Replacements in a nanobody directed at a LysR substrate-binding domain

A loop methionine, just past a helix bearing an aspartate, was the landmark of this site, offering a hydrophobic side chain among mostly polar neighbours. The target was a LysR family substrate-binding domain-containing protein from Hyphomicrobiales, and the binder was a nanobody. All structures and binding outcomes described here were computed, not measured.

Target sequence: MEQARLRARRIAQGEVGTLHVGFNEIAGRRREMPRFLQAFRNAYPEISLQLHFMMSQLQIDALRKGDLDAGFVLRHRGERTEFRTIRVGEDNFVIALPSDSRLAHRTEITLADLDGQSIIMPNPRNNAVTHERLTNMLREAGVSLQVTQFADNENTIMNLVDAGMGLAFLNRSICPGKDQGIILRPLAEFSLPVDLELVWRDSITNPALTLFVNLVRRMAGDADLADSLMETGMA

Starting nanobody: QVQLQESGGGLVQAGGSLRLSCAASGSDFSNAAMGWYRQAPGKQREFVAISNSRRTLYAGSVKGRFTISRDNAKNTVYLQMNSLEPEDTAVYYCNVVVDNKQYWGQGTQVTVSA

This is the structural model for those sequences.
């Protein structure tokens, strides 16, 4: 069999090429994206993976322009989208507080504990749904906050909390560096889940994207199947 | 109970310098964050600088030109403002965070003329 004929087939099937994938801070800190990318690199070593660190809204803009093939973003449940999606993980919001806060001794924080506290909120221009969901949750609980700063990303939020500017909502999956003086505590009585999703345009023009999407879908399905086989005692 | 007394504002030409100070009283400030915000006419209040025992942070627009410092014996925070630009014209507010509650000074006007 000629090597040129085999390579031409692989090119036509999308097994050679470039794939542009966006990711935000949370996706980069979680295990799901690295596992998918490693499996993809092993399965399709002739595809160049180009990774782009971007906030979710910038990824959406890049997807519209065709500058990204796919993106790993966090989305609130019930949030509308023009894109195709695969849910690959689940996260939730917790309270970030300075390690020397009087609230640090608590195992969890109630919404009433936040009343009158200094807080850092997500910027509504860049995180409109998150800001709306948090604001509604606080209003329904009768909580009044002293907003000291809006912030656009999780690393900035951590630095501001560490500097003592206030409390903040952060994703549970975030892991503060050991030299950062912040502590994460769950919220009592409330859950504000967000899903980690792979998103892409409905119209696929890059055949390598099809391979990536299929791999991610299979890996999510294999995890469900493995759990079912464990239940029945079958491996 | 928490009282903040600001001083040091005024009129200065572009390229000049001013030093703001804010003395805090009425609480234990050993774990307090102390800092500065500013508000120009018709704009939202914006962060300038903050310092606690672990960190010092600056807004990008002032980094390299402004320096925050503290005298913990006097419970006083300072803002040294160098290379002032007309865009730095604002009311500057002292801000102190104690037990995750914030307190504000009355503000001091800084005016930078072209």
């Amino acid at each position: 069999m000629e090597q040129a004929r085999l390579r031409a087939r692989r090119i036509a099937q999308g097994e050679v090429g470039t794939l542009h994938v966006g990711f935000n801070e949370i996706a980069g800190r979680r295990r799901e994206m690295p596992r998918f990318l490693q499996a993809f690199r092993n399965a399709y070593p002739e595809i160049s993976l180009q990774l782009h660190f971007m906030m979710s809204q910038l990824q959406i803009d890049a997807l519209r322009k065709g500058d990204l093939d796919a993106g790993f973003v966090l989305r609130h449940r019930g949030e509308r989208t023009e894109f195709r999606t695969i849910r690959v993980g689940e996260d939730n919001f917790v309270i970030a507080l300075p390690s020397d806060s009087r609230l640090a001794h608590r195992t969890e924080i109630t919404l009433a504990d936040l009343d009158g506290q200094s807080i850092i909120m997500p910027n509504p221009r860049n995180n409109a749904v998150t800001h709306e969901r948090l604001t509604n949750m606080l209003r329904e609980a009768g909580v009044s906050l002293q907003v000291t700063q809006f912030a656009d990303n999780e690393n900035t939020i951590m630095n501001l909390v560490d500097a003592g500017m206030g409390l903040a909502f952060l994703n549970r999956s975030i892991c503060p560096g050991k030299d950062q003086g912040i502590i994460l505590r769950p919220l009592a009585e409330f859950s504000l889940p967000v899903d980690l999703e792979l998103v892409w345009r409905d119209s696929i023009t890059n055949p390598a994207l099809t391979l990536f999407v299929n791999l991610v879908r299979r890996m999510a399905g294999d995890a469900d199947l493995a759990d079912s086989l464990m239940e029945t005692g079958m491996a | 109970q928490v009282q903040l007394q600001e001083s040091g504002g005024g009129l200065v030409q572009a390229g000049g310098s001013l030093r703001l100070s804010c003395a805090a009283s009425g609480s234990d400030f050993s774990n307090a964050a102390m800092g500065w915000y500013r508000q120009a006419p018709g704009k939202q209040r914006e962060f300038v600088a903050i310092s606690n025992s672990r960190r010092t942070l600056y807004a990008g627009s002032v980094k390299g030109r402004f320096t925050i410092s503290r005298d913990n014996a006097k419970n006083t925070v300072y803002l040294q403002m160098n290379s002032l630009e007309p865009e730095d014209t604002a009311v500057y507010y002292c801000n102190v965070v104690v037990d995750n509650k914030q307190y504000w000074g009355q503000g001091t006007q800084v005016t930078v003329s072209a």

Numbering runs sequentially along each chain and follows no antibody scheme. In the starting model, the nanobody's CDR2 lay against the target helix around Asp162 and Ala163, while its Phe47 and Ile50 rested on target Met165. CDR3 reached target Arg102, Ser118 and Thr148. Each step was made on the best design so far, called the parent, and compared with it.

Step 1, Leu57Tyr, was expected to give a weaker binder and was dropped. The CDR2 leucine had rested against target Asn159, Leu160 and Ala163. The variant could not be placed reliably on the target, so its contacts were unknown, but an aromatic ring may have been too bulky for this face of the helix.

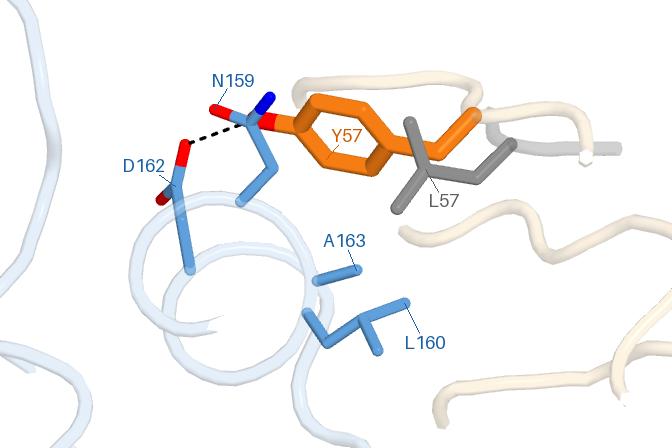
Leu57Tyr is shown with the old side chain in gray, the new one in orange, and target Asn159, Leu160, Asp162 and Ala163 in blue. Throughout, dashed lines are the polar contacts of just the one model drawn; only those that persist from model to model count as bonds in the text.

With Asn52His/Asn100His in step 2, predicted affinity decreased, and the parent stayed. In CDR2, Asn52 had hydrogen-bonded to the backbone of target Asp162 and Ala163. In CDR3, Asn100 had bonded to target Ser101 and Ser118 and leaned on Leu167. No dependable model of the new complex emerged, and either ring could have disturbed these close polar contacts.

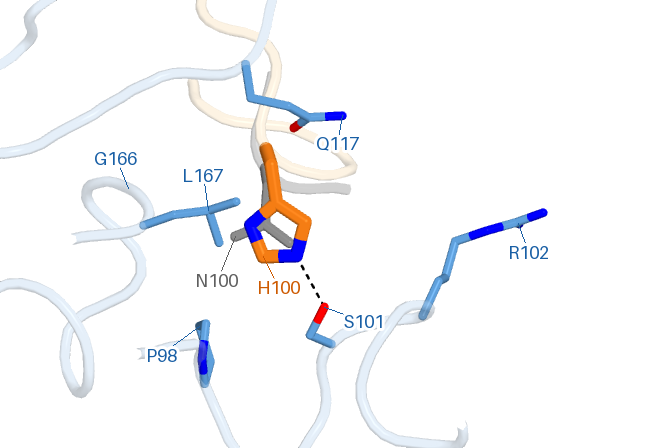
Asn100His is shown with target Pro98, Ser101, Arg102, Gln117, Gly166 and Leu167.

Step 3, Ile50Tyr/Asn100Phe, was predicted to destabilize the complex and was not kept. Ile50 of CDR2 had sat against target Met165, and Asn100 had been hydrogen-bonded near target Ser118. The variant's binding mode was uncertain. Crowding by either aromatic group was plausible, as was the loss of the asparagine's amide.

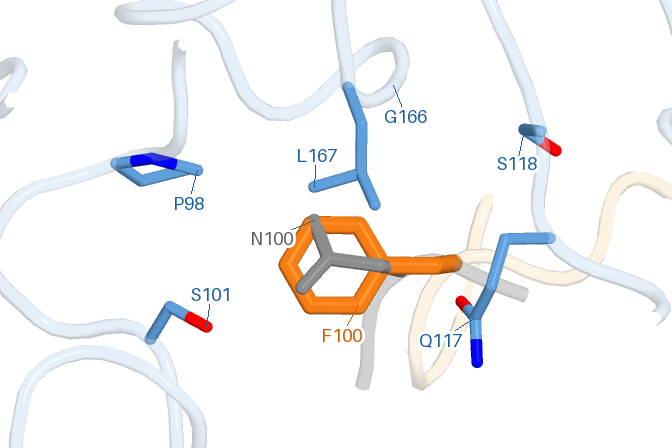
Asn100Phe is shown with target Pro98, Ser101, Gln117, Ser118, Gly166 and Leu167.

For Asn52Gly/Gln102His in step 4, predicted binding was stronger, and this became the parent. Glycine gave up the asparagine's hydrogen bonds and only grazed target Ala163. In CDR3, Gln102 had bonded to target Gln146 and touched Ser118 and Thr148, whereas the histidine lay against Thr148 and Met165 and bonded to the methionine's backbone.

Elsewhere, binder Tyr37, Arg54 and Asn100 gained hydrogen bonds to target Gln149, Asp179 and Gln117, respectively. Binder Phe47 left Met165, and Arg54 lost its salt bridge to target Asp100 and its bond to the Asp162 backbone. The histidine's hold on the methionine may have outweighed the losses, but the paired change did not establish that.

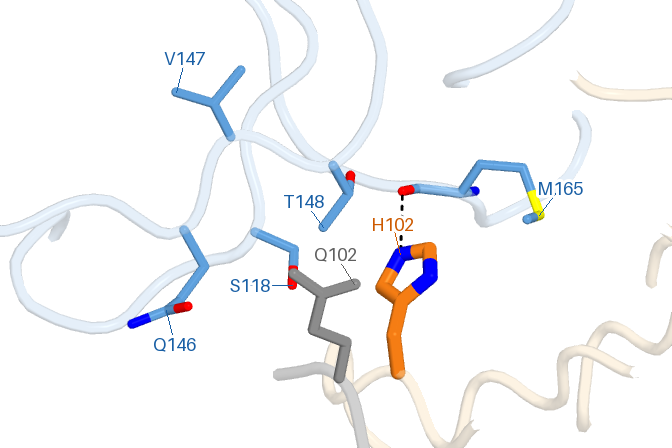
Gln102His is shown with target Ser118, Gln146, Val147, Thr148 and Met165.

Step 5, Gly52Thr, was expected to hurt badly and was discarded. The glycine had only brushed target Ala163, and the threonine variant had no trustworthy placement. A side chain that branches right beside the backbone may have fitted poorly so close to the helix.

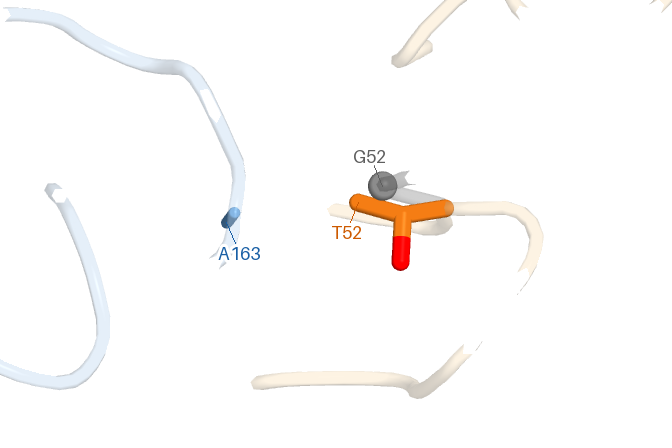
Gly52Thr is shown with target Ala163.

Leu57Val, in step 6, increased predicted affinity and was carried forward. Valine kept the leucine's contacts with target Asn159 and Leu160 but no longer reached Ala163. Binder Arg55 now settled against Asn159 and Ala163 and took over from Arg54 a hydrogen bond to the backbone of target Asp179. The shorter side chain perhaps left room for that arginine, a reading consistent with the earlier result for tyrosine.

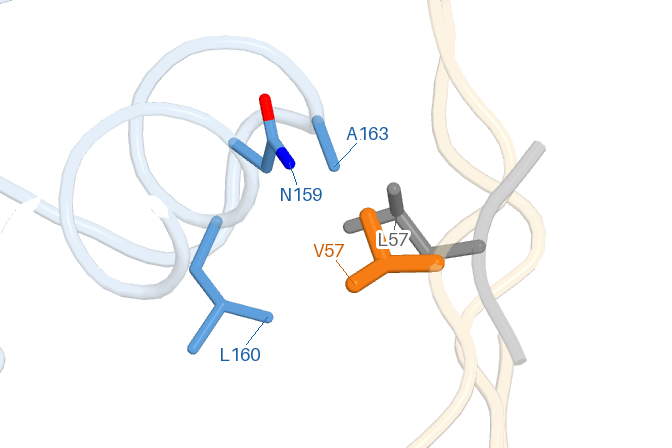
Leu57Val is shown with target Asn159, Leu160 and Ala163.

In step 7, Arg54His/Val97Gln was expected to be a much weaker binder, so the parent stood. Arg54 in CDR2 had formed a salt bridge with target Asp162, and Val97 in CDR3 had touched Met165. The new complex could not be modelled with confidence. Histidine is shorter than arginine and mostly neutral, while glutamine is polar where valine is hydrophobic, so either replacement could have been responsible.

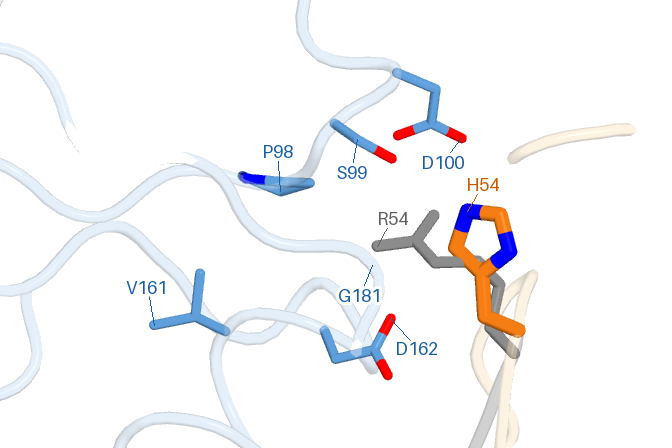
Arg54His is shown with target Pro98, Ser99, Asp100, Val161, Asp162 and Gly181.

Step 8, Gly52Asn/Ser53Thr, was predicted to stabilize the complex and gave the next parent. Where glycine had hardly reached the target, the restored asparagine again bonded to the backbone of Asp162 and Ala163. Its CDR2 neighbour went from skimming Ala163 as serine to having no lasting contact as threonine. Binder Phe47 returned to target Met165 as Tyr37 and Val97 withdrew from it, Tyr37 lost its bond to Gln149, and Asn100 gained one to the Ser118 backbone. The recovered bonds at position 52 were the simplest explanation, although threonine might also have shaped the loop.

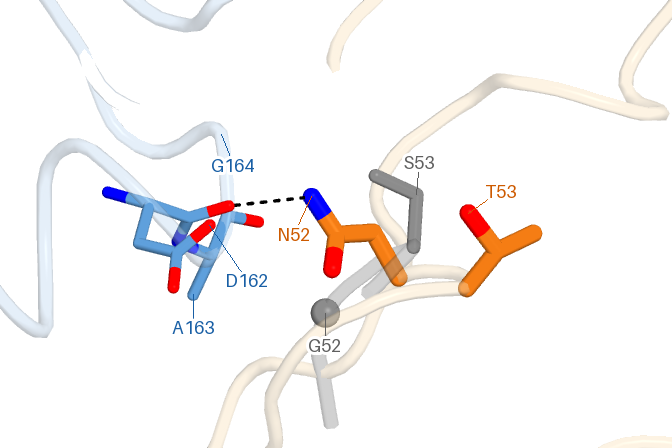
Gly52Asn/Ser53Thr is shown with target Asp162, Ala163 and Gly164.

With Arg54Glu/Asn100Asp in step 9, predicted affinity decreased sharply, and the pair was dropped. In this parent, Arg54 formed salt bridges with target Asp100 and Asp162, while the binder's Asn100 bonded to target Gln117 and the Ser118 backbone. No reliable arrangement was found for the variant. Glutamate would be expected to repel the target aspartates, and aspartate lacks the hydrogen-bond donor of asparagine's side chain.

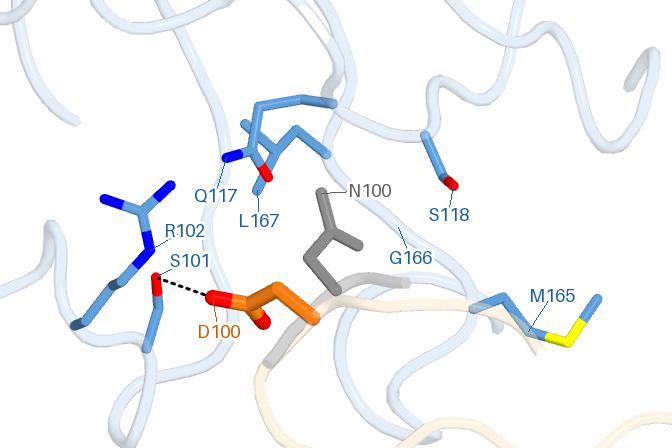
Asn100Asp is shown with target Ser101, Arg102, Gln117, Ser118, Met165, Gly166 and Leu167.

Step 10 was Arg54Lys/Asn100Asp, for which predicted binding was far weaker, leaving the parent in place. The same contacts were at stake, and again the new ones could not be determined. Keeping a positive charge at position 54 did not rescue the design. That cast suspicion on the shared aspartate, though lysine may also have failed to reproduce arginine's reach and hydrogen bonding.

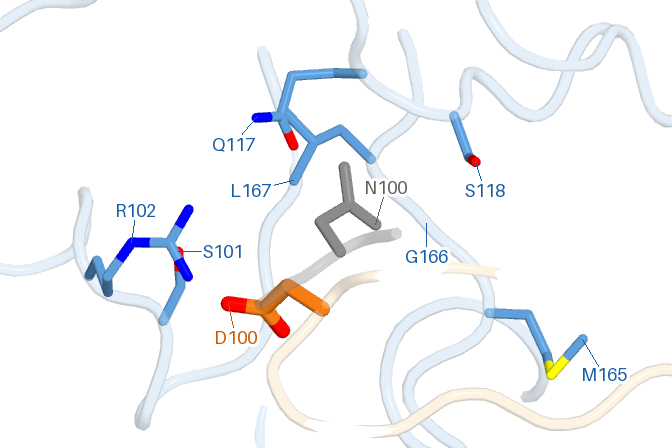
Asn100Asp appears beside target Ser101, Arg102, Gln117, Ser118, Met165, Gly166 and Leu167.

Asn100Ser/His102Phe, in step 11, was expected to hurt and was set aside. Serine kept a hydrogen bond to target Gln117 and a backbone pairing with Ser118. Phenylalanine lay against target Gln146 and Thr148, without the histidine's packing on Met165 or its bond to that backbone. Binder Tyr37 gained a bond to the Thr148 backbone and Val97 regained Met165, evidently without making up the difference. The lost histidine contacts looked the likelier cause, but serine could not be cleared.

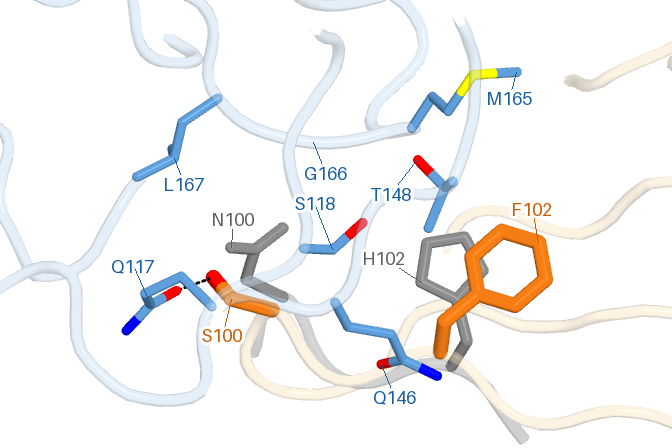
Asn100Ser/His102Phe is shown with target Gln117, Ser118, Gln146, Thr148, Met165, Gly166 and Leu167.

Step 12, Val97Ile, left predicted binding about the same, and valine was retained. Both side chains made only glancing contact with target Gly164, so the extra carbon apparently had little to do. Binder Tyr37 picked up a bond to the target Thr148 backbone and Ile50 reached Ala163, with no clear benefit.

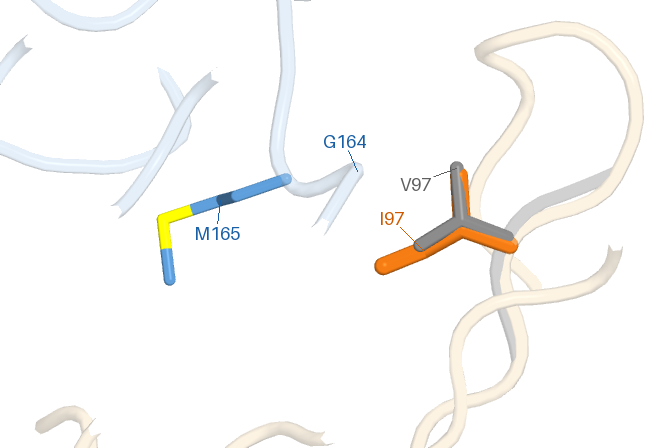
Val97Ile is shown with target Gly164 and Met165.

In step 13, Asn52Gly/Val97Asp was predicted to destabilize the complex severely and was rejected. Glycine removed the amide that bonded to target Asp162 and Ala163, and aspartate put a charge where valine had skimmed Gly164. The variant had no convincing bound structure. Since glycine had been tolerated in earlier parents, a carboxylate near the hydrophobic target Met165 was the more probable problem.

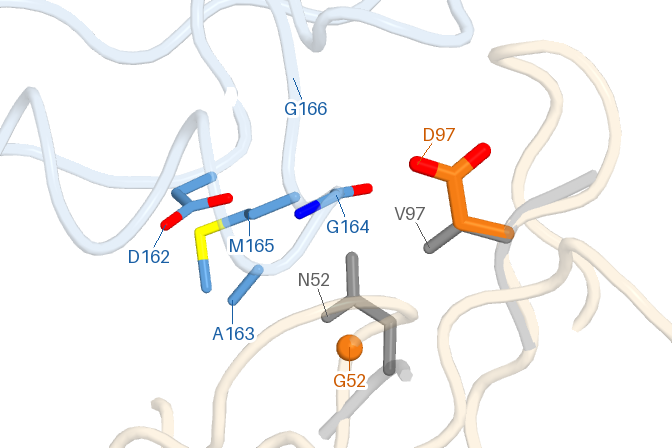
Asn52Gly/Val97Asp is overlaid on the earlier design's pose, with target Asp162, Ala163, Gly164, Met165 and Gly166.

With Ser51Thr/Arg55Lys in step 14, predicted affinity was essentially unchanged, and the parent was kept. Either residue at CDR2 position 51 scarcely met target Ala163. Lysine preserved the arginine's hydrogen bond to target Asn159 and its packing along the helix, but not its salt bridge to Asp162. Binder Arg54 gained contact with target Gly181, while Phe47 lost Gln149. The salt bridge from position 55 therefore seemed dispensable in this setting.

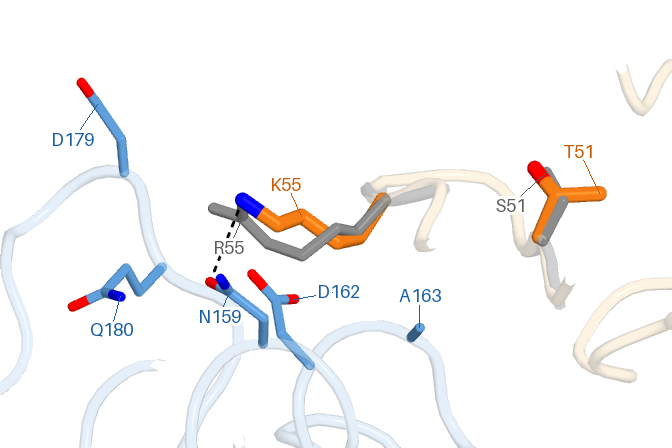
Ser51Thr/Arg55Lys is shown with target Asn159, Asp162, Ala163, Asp179 and Gln180.

Step 15, Asn52Asp, was expected to give a far weaker binder and was not adopted. The asparagine had bonded to the backbone of target Asp162 and Ala163, and the variant could not be positioned with any certainty. Because the two side chains are nearly the same size, the result pointed to chemistry: aspartate cannot donate hydrogen bonds to backbone carbonyls, and it would bring a negative charge close to Asp162.

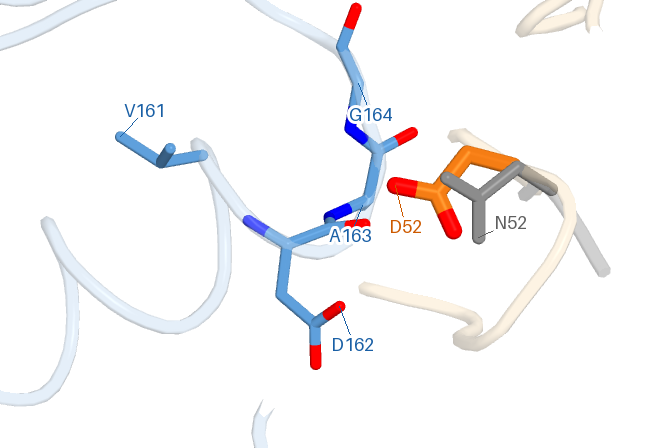
Asn52Asp is overlaid on the earlier design's pose, with target Val161, Asp162, Ala163 and Gly164.

For Asp99Thr/Asn100His in step 16, predicted binding was much weaker, and neither replacement was kept. Asp99 in CDR3 had formed a salt bridge with target Arg102, whereas threonine found no stable partner. Histidine kept a backbone hydrogen bond to target Ser118 and touched Pro98, but lost the asparagine's bonds to Gln117 and the Ser118 backbone. Binder Tyr37 gained a bond to the Thr148 backbone. The losses at either CDR3 position could have explained the decline.

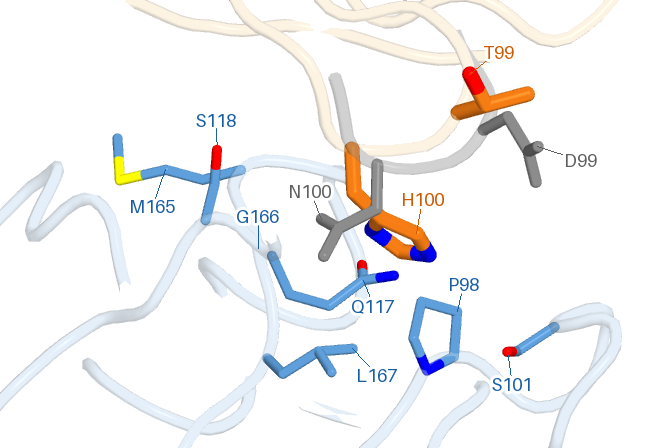
Asp99Thr/Asn100His is shown with target Pro98, Ser101, Gln117, Ser118, Met165, Gly166 and Leu167.

The best design overall came from step 8 and was expected to be a far stronger binder than the starting nanobody, with a confidently modelled interface. It carried Ser53Thr/Leu57Val/Gln102His, position 52 having returned to asparagine.

Final nanobody: QVQLQESGGGLVQAGGSLRLSCAASGSDFSNAAMGWYRQAPGKQREFVAISNTRRTVYAGSVKGRFTISRDNAKNTVYLQMNSLEPEDTAVYYCNVVVDNKHYWGQGTQVTVSA

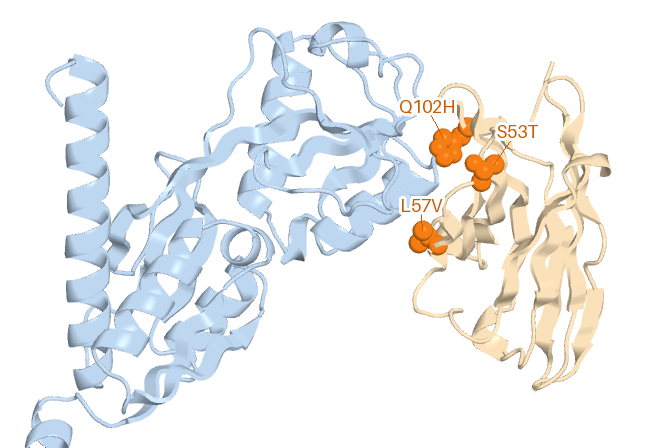
The whole final complex is shown with the target in pale blue, the binder in pale orange, and the side chains that differ from the start as orange spheres.

Along the target helix, the predictions favored hydrogen-bond donors and positive charge in CDR2: Asn52 for the backbone of target Asp162 and Ala163, Arg54 for target Asp100 and Asp162, and arginine or lysine at position 55 for target Asn159. At position 57 they preferred a compact hydrophobic side chain, with valine ahead of leucine and leucine ahead of tyrosine. Around target Met165, the favored design used Phe47 and Ile50 for hydrophobic packing and His102 for both packing and a backbone hydrogen bond. Its CDR3 also offered Asp99 to target Arg102 and the neutral amide of Asn100 to target Gln117 and Ser118.

Conservative replacements at binder positions 51 and 97 made little predicted difference. The clearest things to avoid were aspartate or threonine at 52 and tyrosine at 57, each tested alone. With less certainty, because they came in pairs, the predictions also disfavored replacing Arg54, Asp99 or His102, putting a polar or charged side chain at 97, and putting an aromatic or acidic one at 100.